# Reading a Helical Interface: Binding a CsoR Family Regulator

A single lysine stands out on this target: a positive charge beside a largely greasy strip of helix. The target is a CsoR family transcriptional regulator, or possibly one domain of it. Nothing here was tested at the bench; the structures and the effects on binding all come from a computer model's predictions.

Target sequence: MGDLIQEQESCNTEERRSHHSEKTKNNLISRLNRIEGQVRGLKGLIEKDTYCDNVLNQISSVQAALNGVGKLLLEHHMKSCVMERIQEGENEVIDELLVTINKLIK

Starting design: NIEKEDIIEILEDFQKEVFRPLRRQEREAKAVADDEEEGAKARKRIEILEILLRKLGELIEKLEREVEEEND

Modelled complex:
């Protein structure tokens, strides 16, 4: 009965932590820390009335950095959760992966 | 939002470097399986991988067409 709560939570969260979660987590956090600094720098550019083209270039750089985090997370999701569910013989992983990919494409 | 070209690249890389090698590995495991249960597990995994590879290929082709339509 207590296990129902664990089963309603994502099983890939439990399995990912047991596999490569610390290295992956540290890499993702490091990238996000750098993005945080880039956003703080963007505020400074605006405060100094920096020419709009330069500010827009920095915004584009921040967007590209966030997309990189998304790509890394997708790659780790596919390698960890999808691989494990294929090994367990779960057909549902195929359709679930396709839904996840479509959500990332806008 | 992640660009369609980036998704295509990620999917193609996983097919080439992960899913096809895993299917090959499972085919080898099936060939040397000591008992019926291990062979059946490998066969099931091969079936899932074959369906996955086919559906990802269909998605990649769809995305490639959409990218071509967006690039005049």
């Amino acid at each position: 009965m207590g296990d129902l709560i664990q089963e309603q939570e994502s099983c890939n969260t439990e399995e990912r932590r047991s596999h490569h979660s610390e290295k992956t987590k540290n890499n993702l956090i490091s990238r996000l820390n750098r993005i945080e600094g880039q956003v703080r720098g963007l505020k400074g550019l605006i405060e100094k009335d920096t020419y709009c083209d330069n500010v827009l270039n920095q915004i584009s750089s921040v967007q590209a950095a966030l997309n990189g985090v998304g790509k890394l997370l997708l790659e780790h999701h596919m390698k960890s959760c999808v691989m494990e569910r294929i090994q367990e013989g779960e057909n549902e992983v195929i359709d679930e992966l396709l839904v996840t990919i479509n959500k990332l494409i806008k | 939002n992640i660009e369609k070209e980036d998704i295509i690249e990620i999917l193609e890389d996983f097919q080439k470097e992960v899913f096809r090698p895993l299917r090959r590995q499972e085919r080898e495991a099936k060939a040397v399986a000591d008992d019926e249960e291990e062979g059946a597990k490998a066969r099931k995994r091969i079936e899932i991988l074959e369906i996955l590879l086919r559906k990802l290929g269909e998605l990649i082709e769809k995305l490639e067409r959409e990218v071509e339509e967006e690039n005049d």

The lysine is K71. In the starting design, a 72-residue minibinder, D6 pairs with it through opposite charge. The binder's opening loop and first helix run along the target's helices, while its second helix reaches the loop at G89 to N91 and the helix beyond. This design is the first template, replaced whenever a variant is predicted to bind better.

## The opening loop and the start of helix 1

Problem: Would N1S/I10A strengthen how the binder grips the target? N1 lies in the binder's opening loop, I10 on its first helix.

Solution: No, it is predicted to weaken the grip, and the template stays. There, N1 touches target K106 and its backbone hydrogen-bonds to N67, while I10 rests against K71 and L74. The model cannot place the variant reliably, so its contacts do not explain the loss. Alanine's smaller greasy surface may contribute, but the two substitutions are not separated.

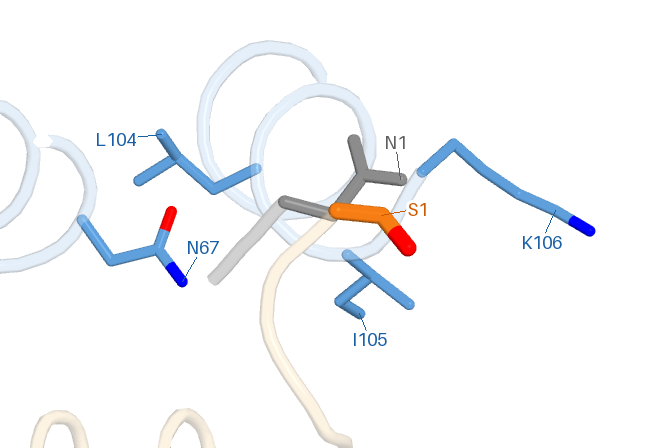
Close-up of N1S near target residues N67, L104, I105 and K106, with the old side chain gray, the new one orange and the target blue. Only one of the repeated predictions is pictured each time, with dashes for its possible hydrogen bonds; the text goes by what most predictions agree on, which may be fewer bonds.

Problem: Tell me whether the I7M/I51K variant gains or loses affinity for the target. I7 is on helix 1, I51 on helix 2.

Solution: Neither; predicted affinity is about the same, and the template stays. I7 meets only I105, whereas M7 also reaches L74 and I101. Residue 51 touches I94 either way. Elsewhere, I2 leaves G70, and D6 loses both its contact and its salt bridge with K71. The extra greasy contact may be offset by that lost charge pairing.

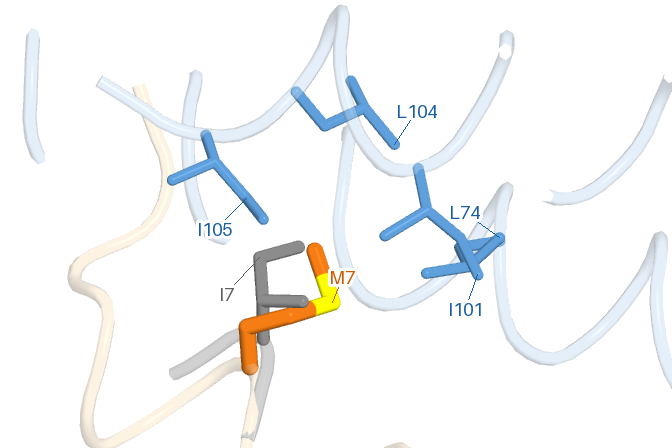
Close-up of I7M with target residues L74, I101, L104 and I105.

Problem: Should I7Y/I51L be considered a gain-of-binding variant?

Solution: No, it is predicted to lose binding, so the template stays. Y7 keeps I105 and adds L74 and L104, and L51 still meets I94. But N1 loses its bond to N67 and its contact with K106, and I2 leaves G70. Tyrosine's bulk may disturb the nearby loop, though I51L came along with it.

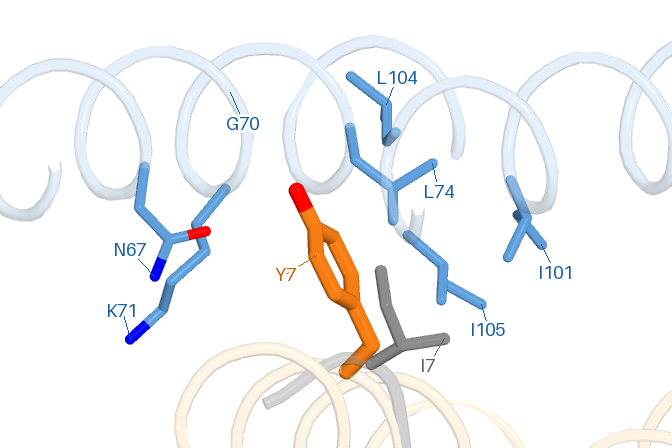
Close-up of I7Y with target residues N67, G70, K71, L74, I101, L104 and I105.

## Helix 2 against the G89 loop

Problem: Assuming the I10A/K44F/I48L variant were built, would it beat the template at binding the target? K44 and I48 sit on helix 2.

Solution: Probably not; it is predicted to fall far short, and the template stays. Before the change, I10 touches K71 and L74, K44 touches G89, and I48 covers I86 and G89. Afterwards no reliable placement emerges, so the new contacts cannot be read. K44F trades a charged side chain for a greasy one, which may suit this loop poorly, but three changes share the result.

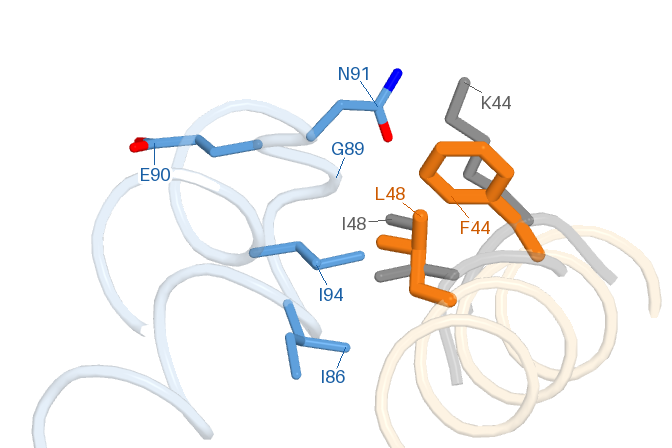
Close-up of I48L and K44F with target residues I86, G89, E90, N91 and I94.

Problem: Would you be able to tell me whether I2T/L22V/I48M damages the interface between this binder and the target? I2 is in the opening loop, L22 on helix 1.

Solution: No, binding likely holds at about the template's level, and the template stays. I2 touches G70, K71 and L104 and pairs backbone to backbone with L104; T2 keeps no lasting contact, perhaps because threonine is smaller and more polar. V22 still meets M83, and M48 adds E90 to I86 and G89. N1 loses N67 and K106, and I10 loses L74. With so much lost, the contacts do not really explain an even result.

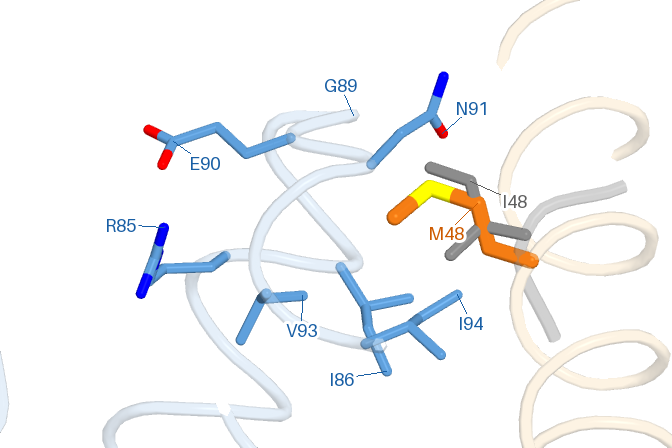
Close-up of I48M with target residues R85, I86, G89, E90, N91, V93 and I94.

## Both ends of the site

Problem: Would N1S/I51K strengthen how the binder grips the target?

Solution: Yes, it is predicted to strengthen binding, and it becomes the new template. S1 keeps the backbone bond to N67 and the contact with K106, then adds contact with I105 and a side-chain hydrogen bond to K106's backbone. K51 still meets I94. I10 trades L74 for E75, and K55 loses its salt bridge with D95. Serine's small polar side chain may suit this spot, but I51K could matter as much.

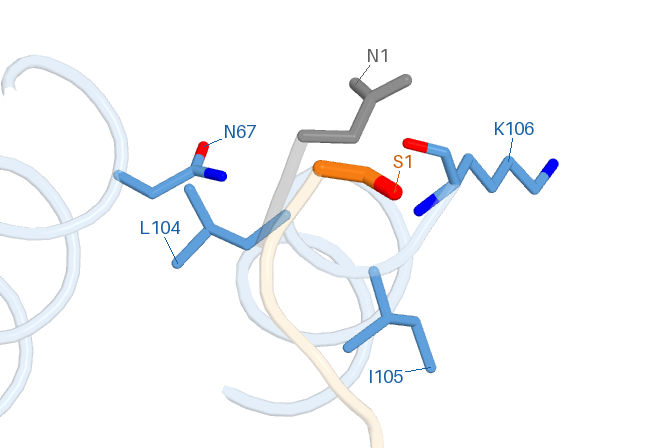
Close-up of N1S with target residues N67, L104, I105 and K106.

Problem: Tell me whether the I7M/K44H/I48L variant gains or loses affinity for the target.

Solution: Neither; predicted affinity is about the same, and the template stays. M7 adds L74 and I101 to I105. H44 keeps G89 and gains a side-chain hydrogen bond to its backbone. L48 holds G89 and N91 but gives up I86 and I94. F19 picks up V82, while I2, I10 and L11 drop G70, E75 and M78 respectively. Gains and losses plausibly cancel.

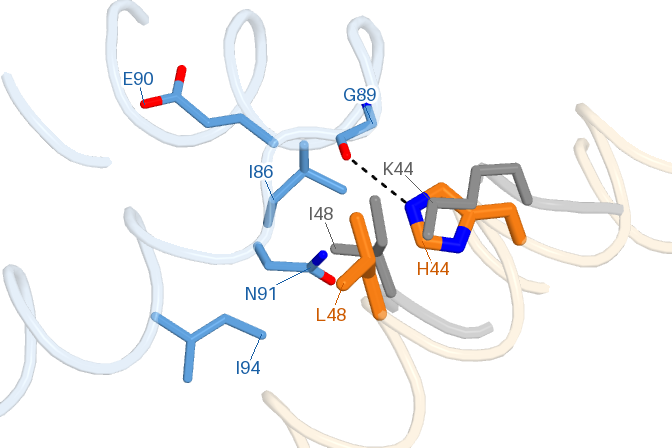
Close-up of I48L and K44H with target residues I86, G89, E90, N91 and I94.

## Helix 2 along I94 to I101

Problem: Should K55M/L59E be considered a gain-of-binding variant? Both positions are on helix 2.

Solution: No, it is predicted to lose binding by a large margin, and the template stays. K55 lies against I94 and L98, and L59 against I101. The variant has no dependable placement. Glutamate would bring a negative charge to a greasy neighbour, a likely cost, though K55M may share the blame.

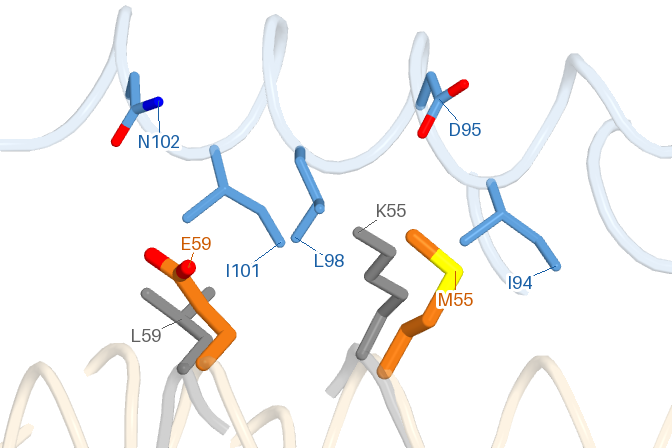
Close-up of K55M and L59E with target residues I94, D95, L98, I101 and N102.

Problem: Assuming the L22F/L59D variant were built, would it beat the template at binding the target?

Solution: Probably not; the prediction is far worse, and the template stays. L22 meets M83 and L59 meets I101, but the model finds no trustworthy position for the variant. Aspartate, like glutamate, sets a negative charge against greasy I101. That fits the result without clearing L22F.

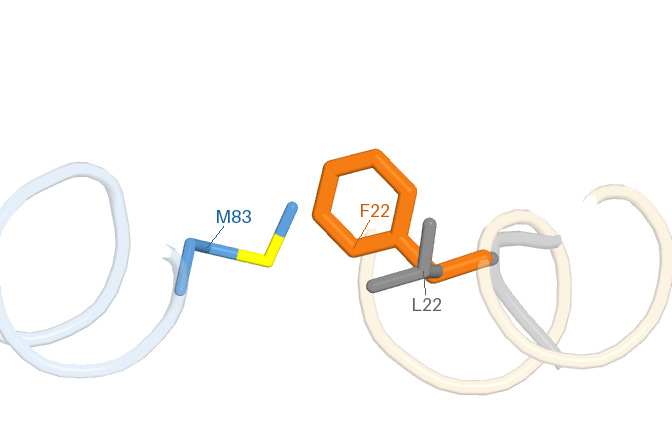
Close-up of L22F with target residue M83, the variant laid onto the earlier design's pose.

Problem: Would you be able to tell me whether I2V/L59T damages the interface between this binder and the target?

Solution: Yes, binding likely suffers, and the template stays. V2 keeps N67, K71, L104 and the backbone pairing with L104, losing only G70. T59 loses I101 and makes just a faint contact with L98. Threonine is smaller and more polar than leucine, so it may fill this greasy spot poorly, although I2V is not ruled out.

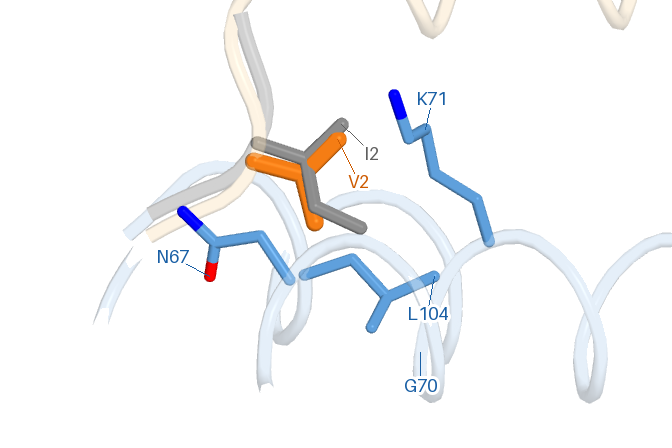
Close-up of I2V with target residues N67, G70, K71 and L104.

## From K71 to the M83 patch

Problem: Would D6W/L63F strengthen how the binder grips the target? D6 is on helix 1, L63 late in helix 2.

Solution: No, it is predicted to weaken the grip severely, and the template stays. D6 makes a salt bridge with K71, and L63 touches I105. The variant cannot be placed with confidence. Tryptophan has no negative charge to offer K71, a plausible part of the loss, but L63F is not separated from it.

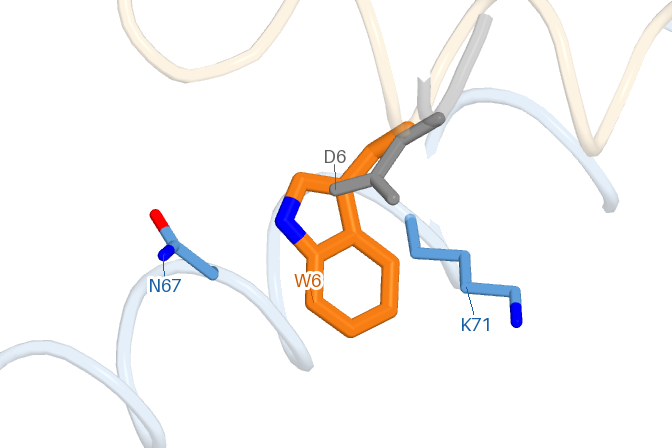
Close-up of D6W with target residues N67 and K71.

Problem: Tell me whether the S1N/I10M/V18L variant gains or loses affinity for the target. V18 is on helix 1.

Solution: It is predicted to lose affinity, so the template stays. N1 reproduces every contact of S1. M10 keeps K71 but loses E75, and L18 still meets M83. E17 gains a salt bridge with K79 and P21 gains M83, yet L11 and F19 leave M78 and F14 leaves E75. The larger L18 may crowd its neighbours, but the trio hides which change matters.

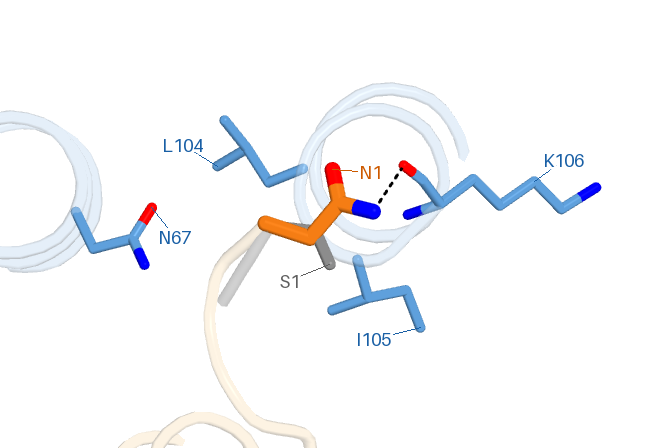
Close-up of S1N with target residues N67, L104, I105 and K106.

Problem: Should V18A/L49F be considered a gain-of-binding variant? L49 is on helix 2.

Solution: Yes, it is predicted to gain binding, and it becomes the new template. A18 gives up its steady contact with M83, while F49 keeps I86 and adds M83. I7 gains I101, I10 gains L74, and F14 swaps E75 for M83; F19 loses M78 and M83. Phenylalanine's larger greasy surface may help, but V18A is not isolated.

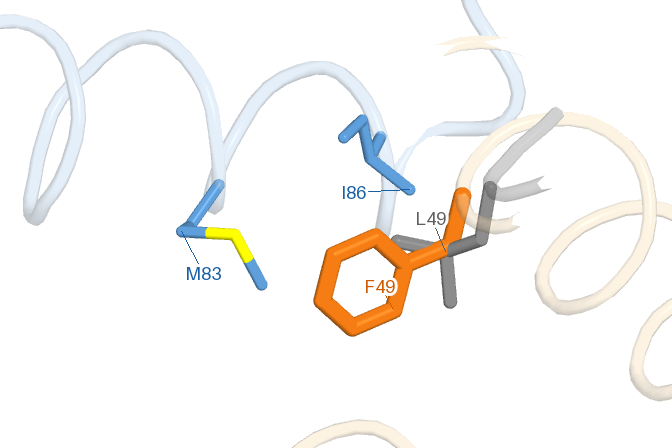
Close-up of L49F with target residues M83 and I86.

## Across both helices

Problem: Assuming the K4N/I48A/L63K variant were built, would it beat the template at binding the target? K4 opens helix 1.

Solution: Probably not; it is predicted to fall far short, and the template stays. K4 and L63 both touch I105, and I48 covers I86, G89 and N91. No reliable placement follows the change. Both I48A and L63K reduce greasy surface, a likely cost, but the three substitutions cannot be ranked.

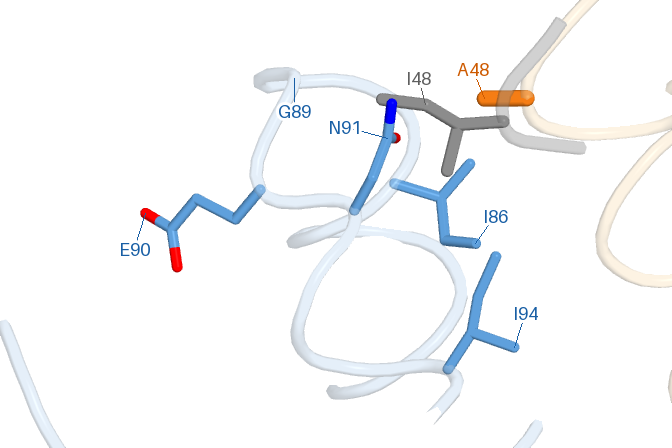
Close-up of I48A with target residues I86, G89, E90, N91 and I94.

Problem: Would you be able to tell me whether I7M/I10A/L59F damages the interface between this binder and the target?

Solution: No, it likely benefits binding, and it becomes the new template. M7 keeps I101 and I105 and adds L74. A10 retains only E75, losing K71 and L74. F59 adds L98 and N102 to I101. E9 gains a salt bridge with K71 as D6 loses its own; L11 gains I101 and F14 gains V82, while S1 loses a bond to I105's backbone and I2 loses G70. The larger, still greasy F59 may help, but credit belongs to the set.

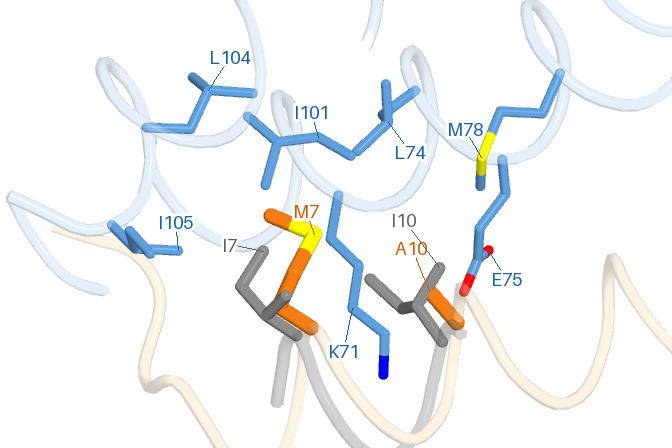
Close-up of I7M and I10A with target residues K71, L74, E75, M78, I101, L104 and I105.

Problem: Would D6S/L52Y strengthen how the binder grips the target? L52 is on helix 2.

Solution: No, it is predicted to weaken the grip, and the template stays. S6 still touches K71 and gains a hydrogen bond to it. Y52 keeps I86, N91 and I94, adds E90 and V93, and bonds through its side chain to the backbones of E90 and N91. K51 loses its hydrogen bond to N91. The contacts mostly increase, so they do not explain the loss; removing D6's negative charge near K71 is one candidate.

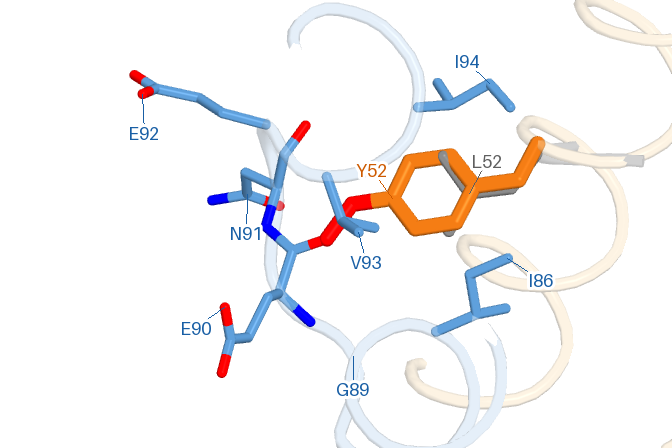
Close-up of L52Y with target residues I86, G89, E90, N91, E92, V93 and I94.

## The best design

The last template, carrying N1S/I51K, V18A/L49F and I7M/I10A/L59F, is the best overall and is predicted to bind far better than the starting design.

Final design: SIEKEDMIEALEDFQKEAFRPLRRQEREAKAVADDEEEGAKARKRIEIFEKLLRKLGEFIEKLEREVEEEND

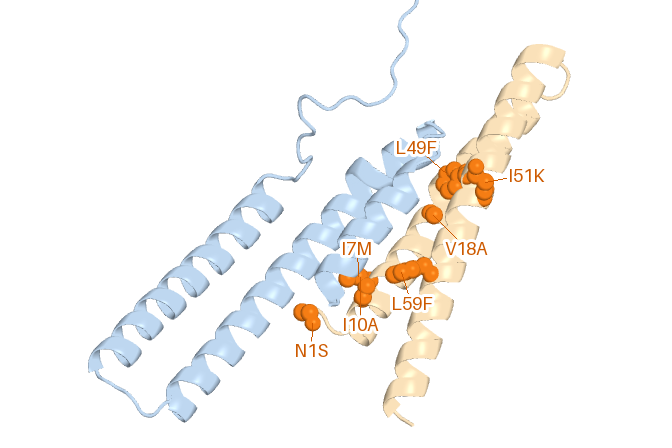
The whole final complex, with the target pale blue, the binder pale orange and the side chains that differ from the start shown as orange spheres.

## What this target wants from a binder

The predictions favor greasy side chains facing the target's greasy strip. Position 59 is the clearest case: phenylalanine appears in an improved set, while glutamate, aspartate and threonine all appear in weaker ones. Position 49 accepts leucine or phenylalanine against I86. Position 7 favors isoleucine or methionine near I105; tyrosine appears only in a weaker set. Position 48 favors a sizeable greasy residue, since alanine appears only in a far weaker design.

Near K71, the predictions favor keeping negative charge. D6 fares worse as tryptophan or serine, each time with a partner change, and E9 can supply a salt bridge too. At position 1, a small polar residue suits N67 and K106; serine is in the best design, but asparagine can make the same contacts.

Some positions depend on their company. I10A appears in two weaker designs and in the best one, so it is neither safe nor harmful by itself. At position 18, small alanine sits in an improved set and larger leucine in a weaker one. The predictions advise against acids at position 59 and against casual changes to L63, where both replacements tried belong to far weaker designs. Most substitutions came in groups, so these are leanings to test one at a time.